User: An aspartate stands out among the mostly small, uncharged residues at a site on my target, a bacterial DUF2190 family protein. How does my starting nanobody meet it?

Target: MATNFVQEGKTLDYTASGADVASGEFVVVGILGGVAKTAIADGKTGAVCISGVFSVAKASGAVTQGAKLYWNSSNSNLTTTASGNTLVGVAAAAAASGDATVKILLNVGL

Nanobody: EVQLVESGGGLVQAGGSLRLSCAASGSFSDVKVMRWYRQAPGKQRELVASIDNRGQTAYVDSVKGRFTISRDNAENTLYLQMNSLKPEDTAVYYCWDKRRSSSGGGYWGQGTQVTVSS

Computed backbone of the complex, before any changes:
């Protein structure tokens, strides 16, 4: 066992700034996508998941499995449109145009 | 300050219907996206339905064909018509919106309880 091990790297501490973060809400931590494990009040620190597959709000339009997914902070949804948005992972499964969510594999393909 | 107030929740028997309303302060002209979420005890808050500023709607599979999201821009109100309710739909329902002028996340309502008895 390596003596410099700290943690498995599946979650990070995140400090909310400017607004509360709801449990399950998507956030961007630098270049990483994250999903809050708990509600995090403005100015407080809580855990965000940065690994795994999550159902997250999706922009209109179909998504194929493995497509790159970008976070659109203006609309608070995932999109396949790269311009102006942050790459945060890939689609773990396809999603139809009318589906409200897509399953994202966080932080893969960055 | 934007305030969102949900109403229309309550106790209903399985197979029944409810219509939730979310009254917003201020005009919807600045709104980019509106959504309904729900949270059952011991579970994470989950998206139920969304509607964008062009009127395009989307739903999660568990509610497709039973729930309808709509908005009334003249009344600044978001609706969720819930038909064929199941006990699995029991949750606190929250409205949420994201506005063009918002610098942070969107705005949340305080929630309304929906309880579906078998």
């Amino acid at each position: 066992m390596a003596t410099n091990f700290v943690q498995e790297g599946k979650t990070l501490d995140y400090t909310a700034s400017g607004a509360d973060v709801a449990s399950g809400e998507f956030v961007v931590v630098g270049i990483l996508g994250g999903v809050a494990k708990t509600a995090i009040a403005d100015g407080k620190t809580g855990a965000v998941c940065i690994s795994g597959v999550f159902s997250v709000a999706k922009a209109s339009g179909a998504v194929t499995q493995g497509a790159k997914l970008y976070w659109n902070s203006s609309n608070s949804n995932l999109t396949t449109t790269a311009s102006g948005n942050t790459l945060v992972g890939v689609a773990a499964a396809a999603a139809a145009s009318g589906d409200a969510t897509v399953k994202i594999l966080l932080n893969v393909g960055l | 300050e934007v305030q969102l107030v949900e109403s229309g929740g309550g106790l209903v028997q399985a197979g029944g219907s409810l219509r939730l309303s979310c009254a917003a302060s201020g005009s919807f002209s600045d709104v980019k996206v509106m959504r309904w979420y729900r949270q059952a005890p011991g579970k994470q808050r989950e998206l139920v339905a969304s509607i964008d500023n062009r009127g395009q709607t989307a739903y999660v599979d568990s509610v497709k064909g039973r729930f309808t999201i709509s908005r009334d821009n003249a009344e600044n109100t978001l609706y969720l018509q819930m038909n064929s309710l199941k006990p699995e739909d029991t949750a606190v329902y929250y409205c949420w919106d994201k506005r063009r002028s918002s610098s942070g996340g969107g705005y949340w309502g305080q929630g309304t309880q929906v309880t579906v008895s078998s």

Reply: That is the target's Asp99, counting sequentially along each chain rather than by an antibody scheme. It forms a salt bridge with the binder's Lys64 and lies near the like charge of the binder's Asp61. The nanobody also meets a second target stretch, Ser73 to Ser76. Every structure and outcome here is a model's prediction, untested by experiment.

User: Call the best design so far the template, and compare each variant with it. What does changing the binder's glutamine 56 to asparagine do?

Reply: Gln56, in CDR2, hydrogen bonds to the target's Ser60. The variant ranks higher and becomes the template. Asn56 rests against Ser60 without that bond, and the binder's Ala58 gains contact with the target's Gly98. The shorter amide may let CDR2 settle closer.

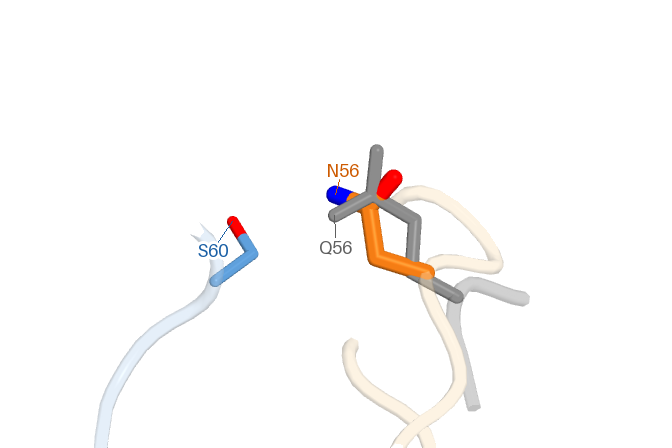
Glutamine 56 to asparagine beside the target's Ser60, with the old side chain gray, the new one orange and target residues blue. Here and below, any dashes link polar atoms that lie close in one sampled model; the description keeps to bonds found in a majority of the models.

User: What about arginine 54 to glutamate together with serine 103 to proline?

Reply: Neither Arg54 in CDR2 nor Ser103 in CDR3 keeps a steady hold on the target. The pair brings a predicted gain, and both edits are carried forward. The new residues make no lasting contact either, so the interface offers no explanation. Altered charge or a stiffer loop could contribute, but the two edits cannot be separated.

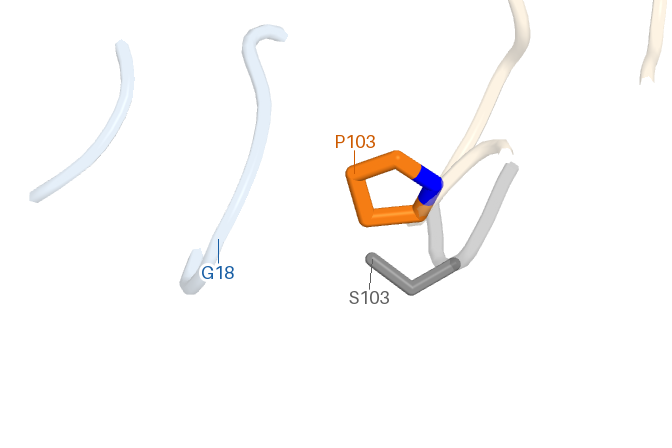
Serine 103 to proline, with the target's Gly18.

User: How does arginine 35 to lysine fare?

Reply: Arg35, in CDR1, hydrogen bonds to the backbone of the target's Asn75 and Ser76. Lysine ranks far lower, so arginine stays. The model finds no reliable placement for this variant. Since the positive charge is preserved, what matters is probably arginine's longer reach and its flat guanidinium group, which can donate to several carbonyls at once.

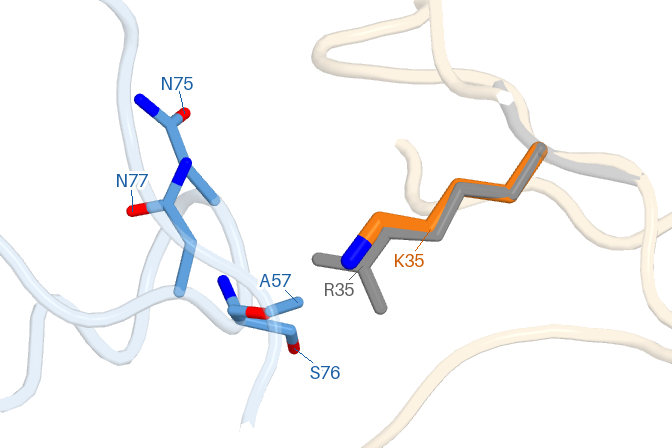
Arginine 35 to lysine, laid onto the earlier design's pose, with the target's Ala57, Asn75, Ser76 and Asn77.

User: Suppose we change valine 33 to threonine and tryptophan 96 to glutamine.

Reply: Val33 in CDR1 lies against the target's Asn75, and Trp96 in CDR3 against its Ser76. The result is a large predicted loss, and neither edit is kept. No trustworthy complex emerges. Both edits make a packing surface more polar, and glutamine also removes a broad ring, but either or both could be responsible.

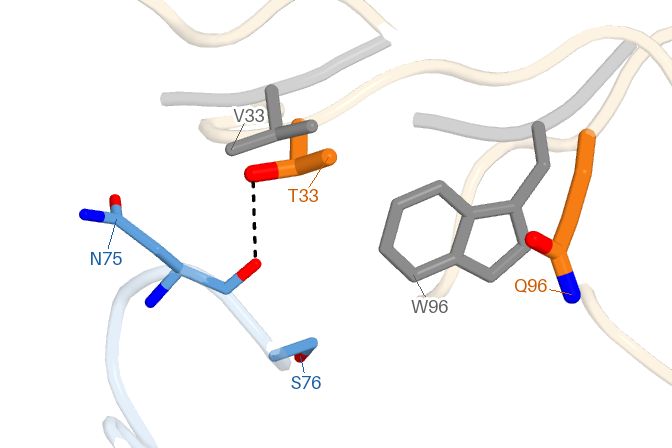
Valine 33 to threonine and tryptophan 96 to glutamine, with the target's Asn75 and Ser76.

User: And lysine 98 to isoleucine?

Reply: The binder's Lys98, in CDR3, hydrogen bonds to the target's Ser76 and the backbone of Ser73, and leans on Ser74. The variant underperforms in silico, leaving the template as it is. Ile98 packs against the target's Asn75 and Ser76, but its side chain cannot hydrogen bond. The binder's Lys32 shifts from the target's Ser74 to Asn75, and its Leu47 loses the target's Thr101. Hydrophobic packing seems a poor substitute for a donor on this polar stretch.

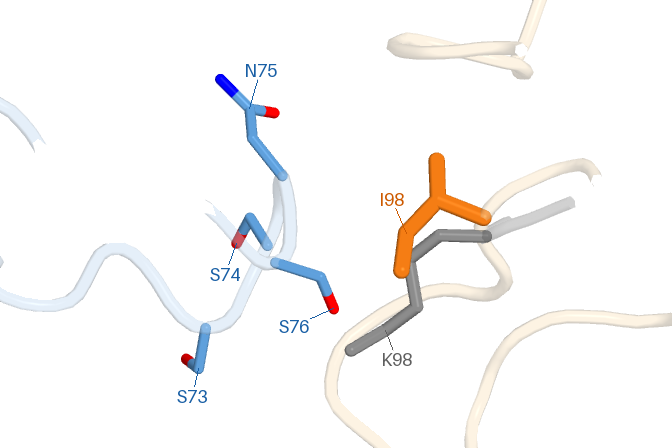
Lysine 98 to isoleucine, with the target's Ser73, Ser74, Asn75 and Ser76.

User: What happens with alanine 58 to phenylalanine plus tyrosine 59 to lysine?

Reply: Both are in CDR2. Ala58 sits against the target's Gly98 and Ala100, while Tyr59 forms backbone-to-backbone hydrogen bonds with the same residues. This variant is far inferior by the score and is dropped. Its binding mode is too uncertain to describe. A ring might crowd such a close approach of two backbones, though this pair alone cannot show which edit matters.

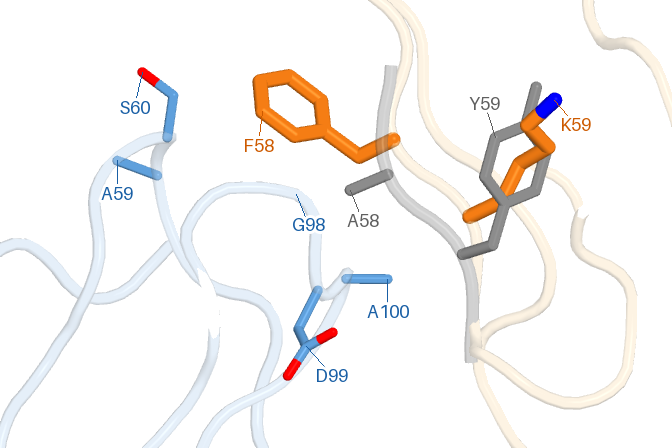
Alanine 58 to phenylalanine and tyrosine 59 to lysine, with the target's Ala59, Ser60, Gly98, Asp99 and Ala100.

User: How about glycine 105 to phenylalanine?

Reply: Gly105, in CDR3, only grazes the target's Ala19 and Glu25. The variant ranks about level with the template and is not adopted. Phe105 packs against the target's Ala19, Val21 and Val27, and the binder's Lys32 gains a hydrogen bond to the target's Ser74. Those added contacts bring no net benefit, perhaps because fitting the ring costs the loop something.

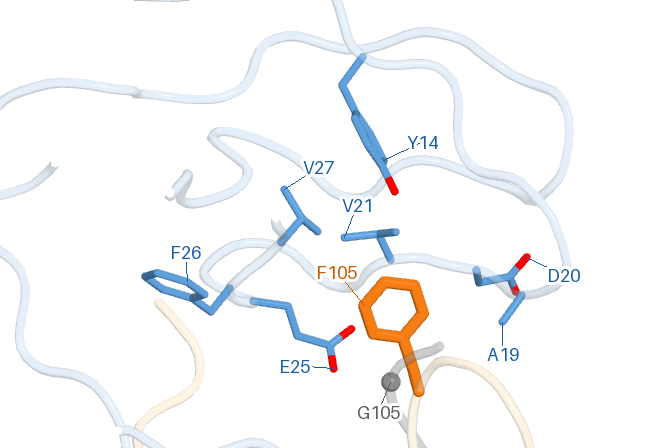
Glycine 105 to phenylalanine, with target residues including Ala19, Val21, Glu25 and Val27.

User: And glycine 105 to serine?

Reply: The starting point is again glycine's faint contact with the target's Ala19 and Glu25. Serine outperforms it in silico and enters the template. Ser105 brushes those residues and the target's Asp20, too little to account for the gain. A small polar group may suit this acidic edge, or it may subtly restrain the loop.

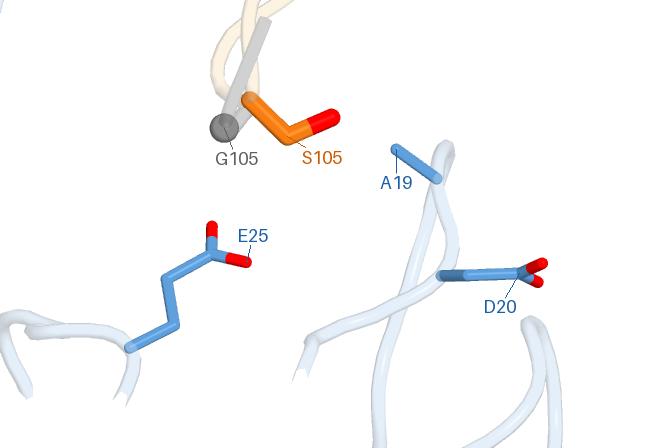
Glycine 105 to serine, with the target's Ala19, Asp20 and Glu25.

User: What does asparagine 56 to serine do?

Reply: Asn56 rests against the target's Ser60. Serine gives a predicted loss, so asparagine remains. Ser56 hardly reaches Ser60, and the binder's Ala58 loses the target's Gly98. Together with the glutamine result, this suggests a preferred length: asparagine fills the space, serine falls short and glutamine may hold the loop away.

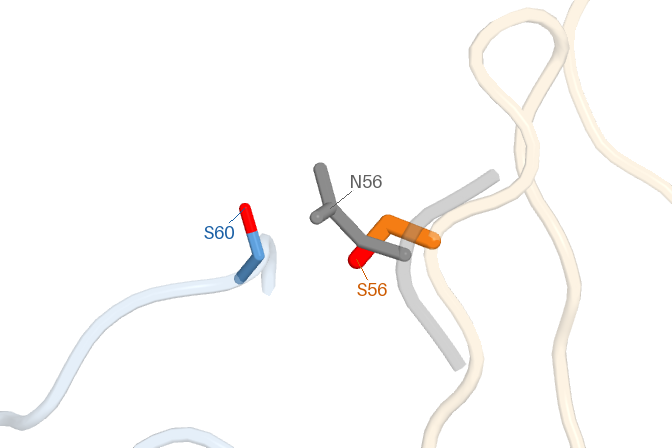
Asparagine 56 to serine, with the target's Ser60.

User: Consider glycine 104 to proline along with serine 105 to glycine.

Reply: In CDR3, Gly104 just skims the target's Ser76, and Ser105 its Ala19, Asp20 and Glu25. The combination is superior by the score and becomes the template, returning position 105 to its starting residue. Pro104 lightly touches the target's Ala19, Glu25 and Ser76, and Gly105 only its Glu25. Contacts this faint explain little. Consecutive prolines followed by a flexible glycine may set a useful loop shape, though neither edit is isolated in this setting.

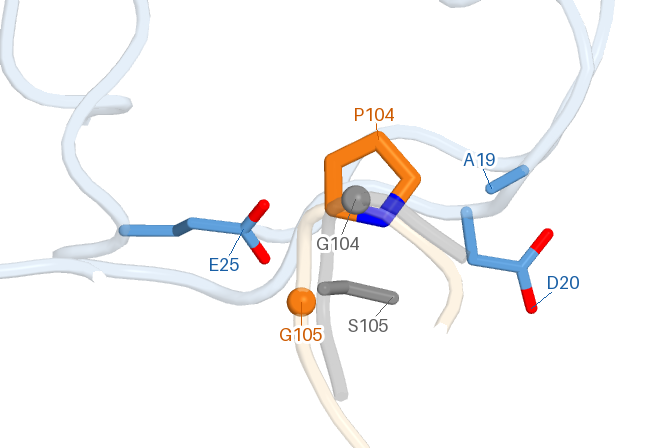
Glycine 104 to proline and serine 105 to glycine, with the target's Ala19, Asp20 and Glu25.

User: What about threonine 57 to proline?

Reply: The binder's Thr57, in CDR2, makes only glancing contact with the target's Gly98. The ranking is essentially unchanged, and threonine stays. Pro57 makes the same marginal contact, so this side chain probably contributes little to the interface.

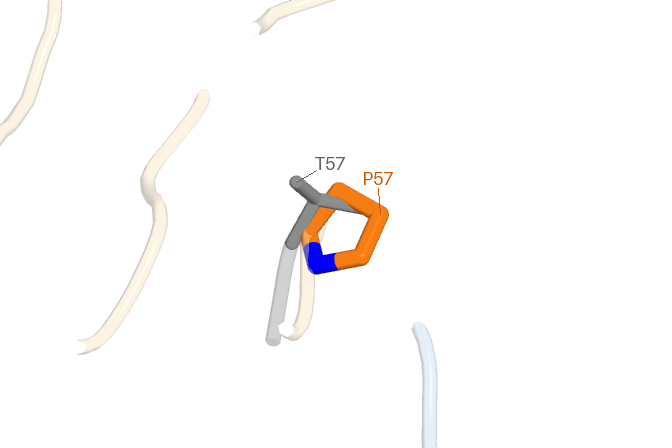
Threonine 57 to proline, with no target residue near enough to draw.

User: How does arginine 35 to lysine fare on the current template?

Reply: Arg35 still hydrogen bonds to the backbone of the target's Asn75 and Ser76. The variant underperforms heavily in silico and is discarded. Once more the model cannot place it convincingly. The same result on two templates strengthens the inference that arginine's geometry is needed here.

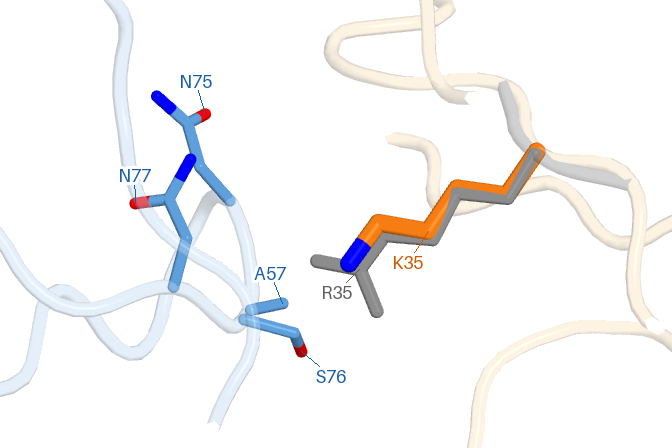
Arginine 35 to lysine, overlaid on the earlier design's pose, with the target's Ala57, Asn75, Ser76 and Asn77.

User: What if we change alanine 58 to histidine?

Reply: The methyl group of the binder's Ala58 fits against the target's Gly98 and Ala100. Histidine ranks far lower and is not kept. His58 retains those contacts and both packs against and hydrogen bonds to the target's Ser60. The binder's Leu47 regains the target's Thr101, but its Asn56 loses Ser60. Despite the new contacts, the ring probably disturbs a close fit and displaces its neighbor.

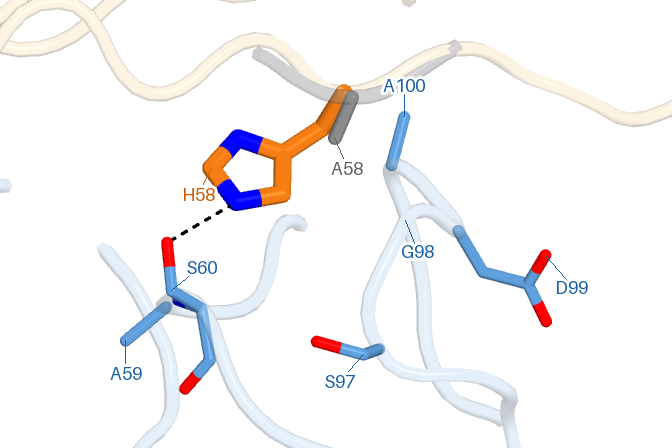
Alanine 58 to histidine, with target residues including Ser60, Gly98 and Ala100.

User: And alanine 58 to phenylalanine by itself?

Reply: It replaces the same methyl contact with the target's Gly98 and Ala100. The predicted loss is large, so alanine remains. No dependable pose is found. Phenylalanine alone could therefore account for the earlier result with Lys59, and with two different rings faring so poorly, lack of room is the likely cause.

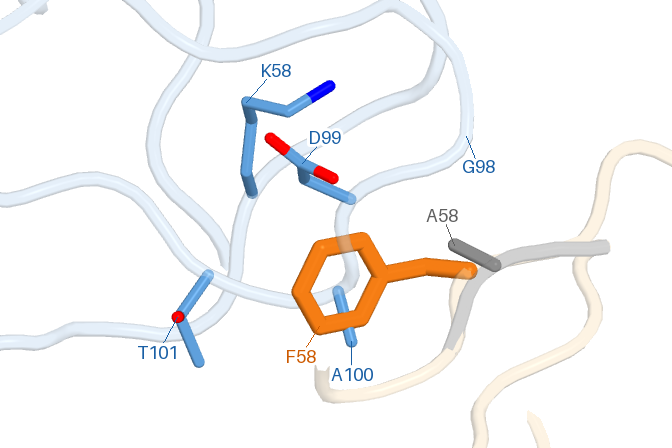
Alanine 58 to phenylalanine, laid onto the earlier design's pose, with target residues including Gly98, Asp99 and Ala100.

User: What comes of glycine 105 to proline?

Reply: Gly105 now just brushes the target's Glu25. The variant is inferior by the score, and the template stands. Pro105 grazes the target's Ala19 and Glu25, and the binder's framework Gln44 gains a hydrogen bond to the target's Ser23. These contacts do not explain the loss. Serine and phenylalanine were tolerated here before Pro104 arrived, so a third proline in a row may restrict the backbone too much.

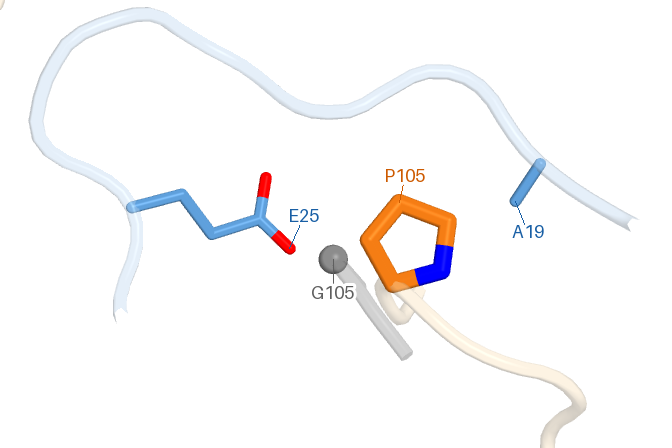
Glycine 105 to proline, with the target's Ala19 and Glu25.

User: And tyrosine 59 to aspartate?

Reply: The binder's Tyr59 pairs its backbone with that of the target's Gly98 and Ala100. There is no clear predicted gain or loss, and tyrosine is retained. Asp59 preserves the pairing, and the binder's Lys64 adds a hydrogen bond to the backbone of the target's Gly98. Such a different side chain is probably tolerated because the main chain makes the contact.

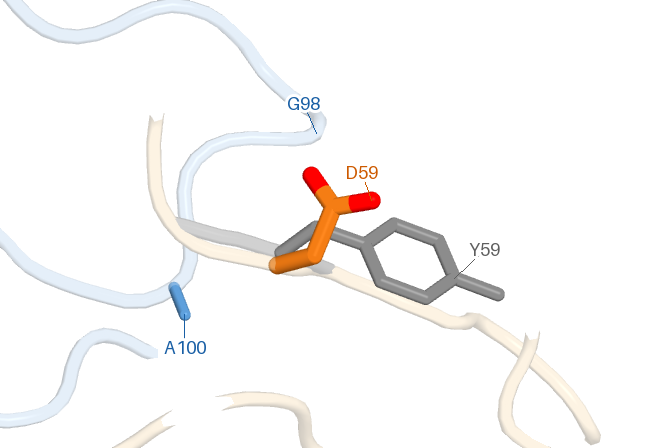
Tyrosine 59 to aspartate, with the target's Gly98 and Ala100.

User: Which design is best overall?

Reply: It is the template carrying arginine 54 to glutamate, glutamine 56 to asparagine, serine 103 to proline and glycine 104 to proline. It ranks far higher than the start, and its predicted interface is confident.

Its sequence: EVQLVESGGGLVQAGGSLRLSCAASGSFSDVKVMRWYRQAPGKQRELVASIDNEGNTAYVDSVKGRFTISRDNAENTLYLQMNSLKPEDTAVYYCWDKRRSSPPGGYWGQGTQVTVSS

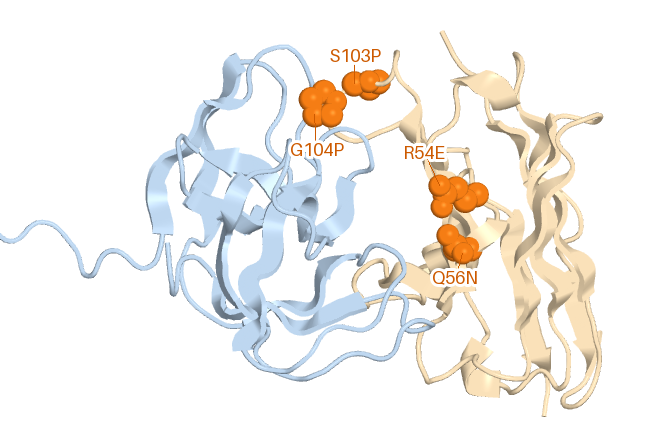
The final complex, with the target pale blue, the binder pale orange and side chains that differ from the start as orange spheres.

User: So what does this target want from a binder?

Reply: Against the target's Ser73 to Ser76, the predictions favor hydrogen bond donors: arginine at binder position 35 and lysine at 98. The binder's Val33 and Trp96 supply packing there, though they were only changed together.

Against the target's Gly98 to Ala100, they favor a tiny side chain at binder position 58 and backbone pairing at 59, where tyrosine and aspartate both serve. Asparagine at 56 fits best of the residues tried beside the target's Ser60. The binder's Leu47 packs on the target's Ala57 and Ala100, and its Lys64 pairs with the target's Asp99, but neither was varied. In CDR3, the best design has Pro103, Pro104 and Gly105, perhaps more for shape than contact.

The predictions argue against lysine at binder position 35, rings at 58, isoleucine at 98, serine at 56, a third proline at 105, and making 33 and 96 polar together. Overall they favor a close fit to the target's backbone over extra contacts from bulky side chains.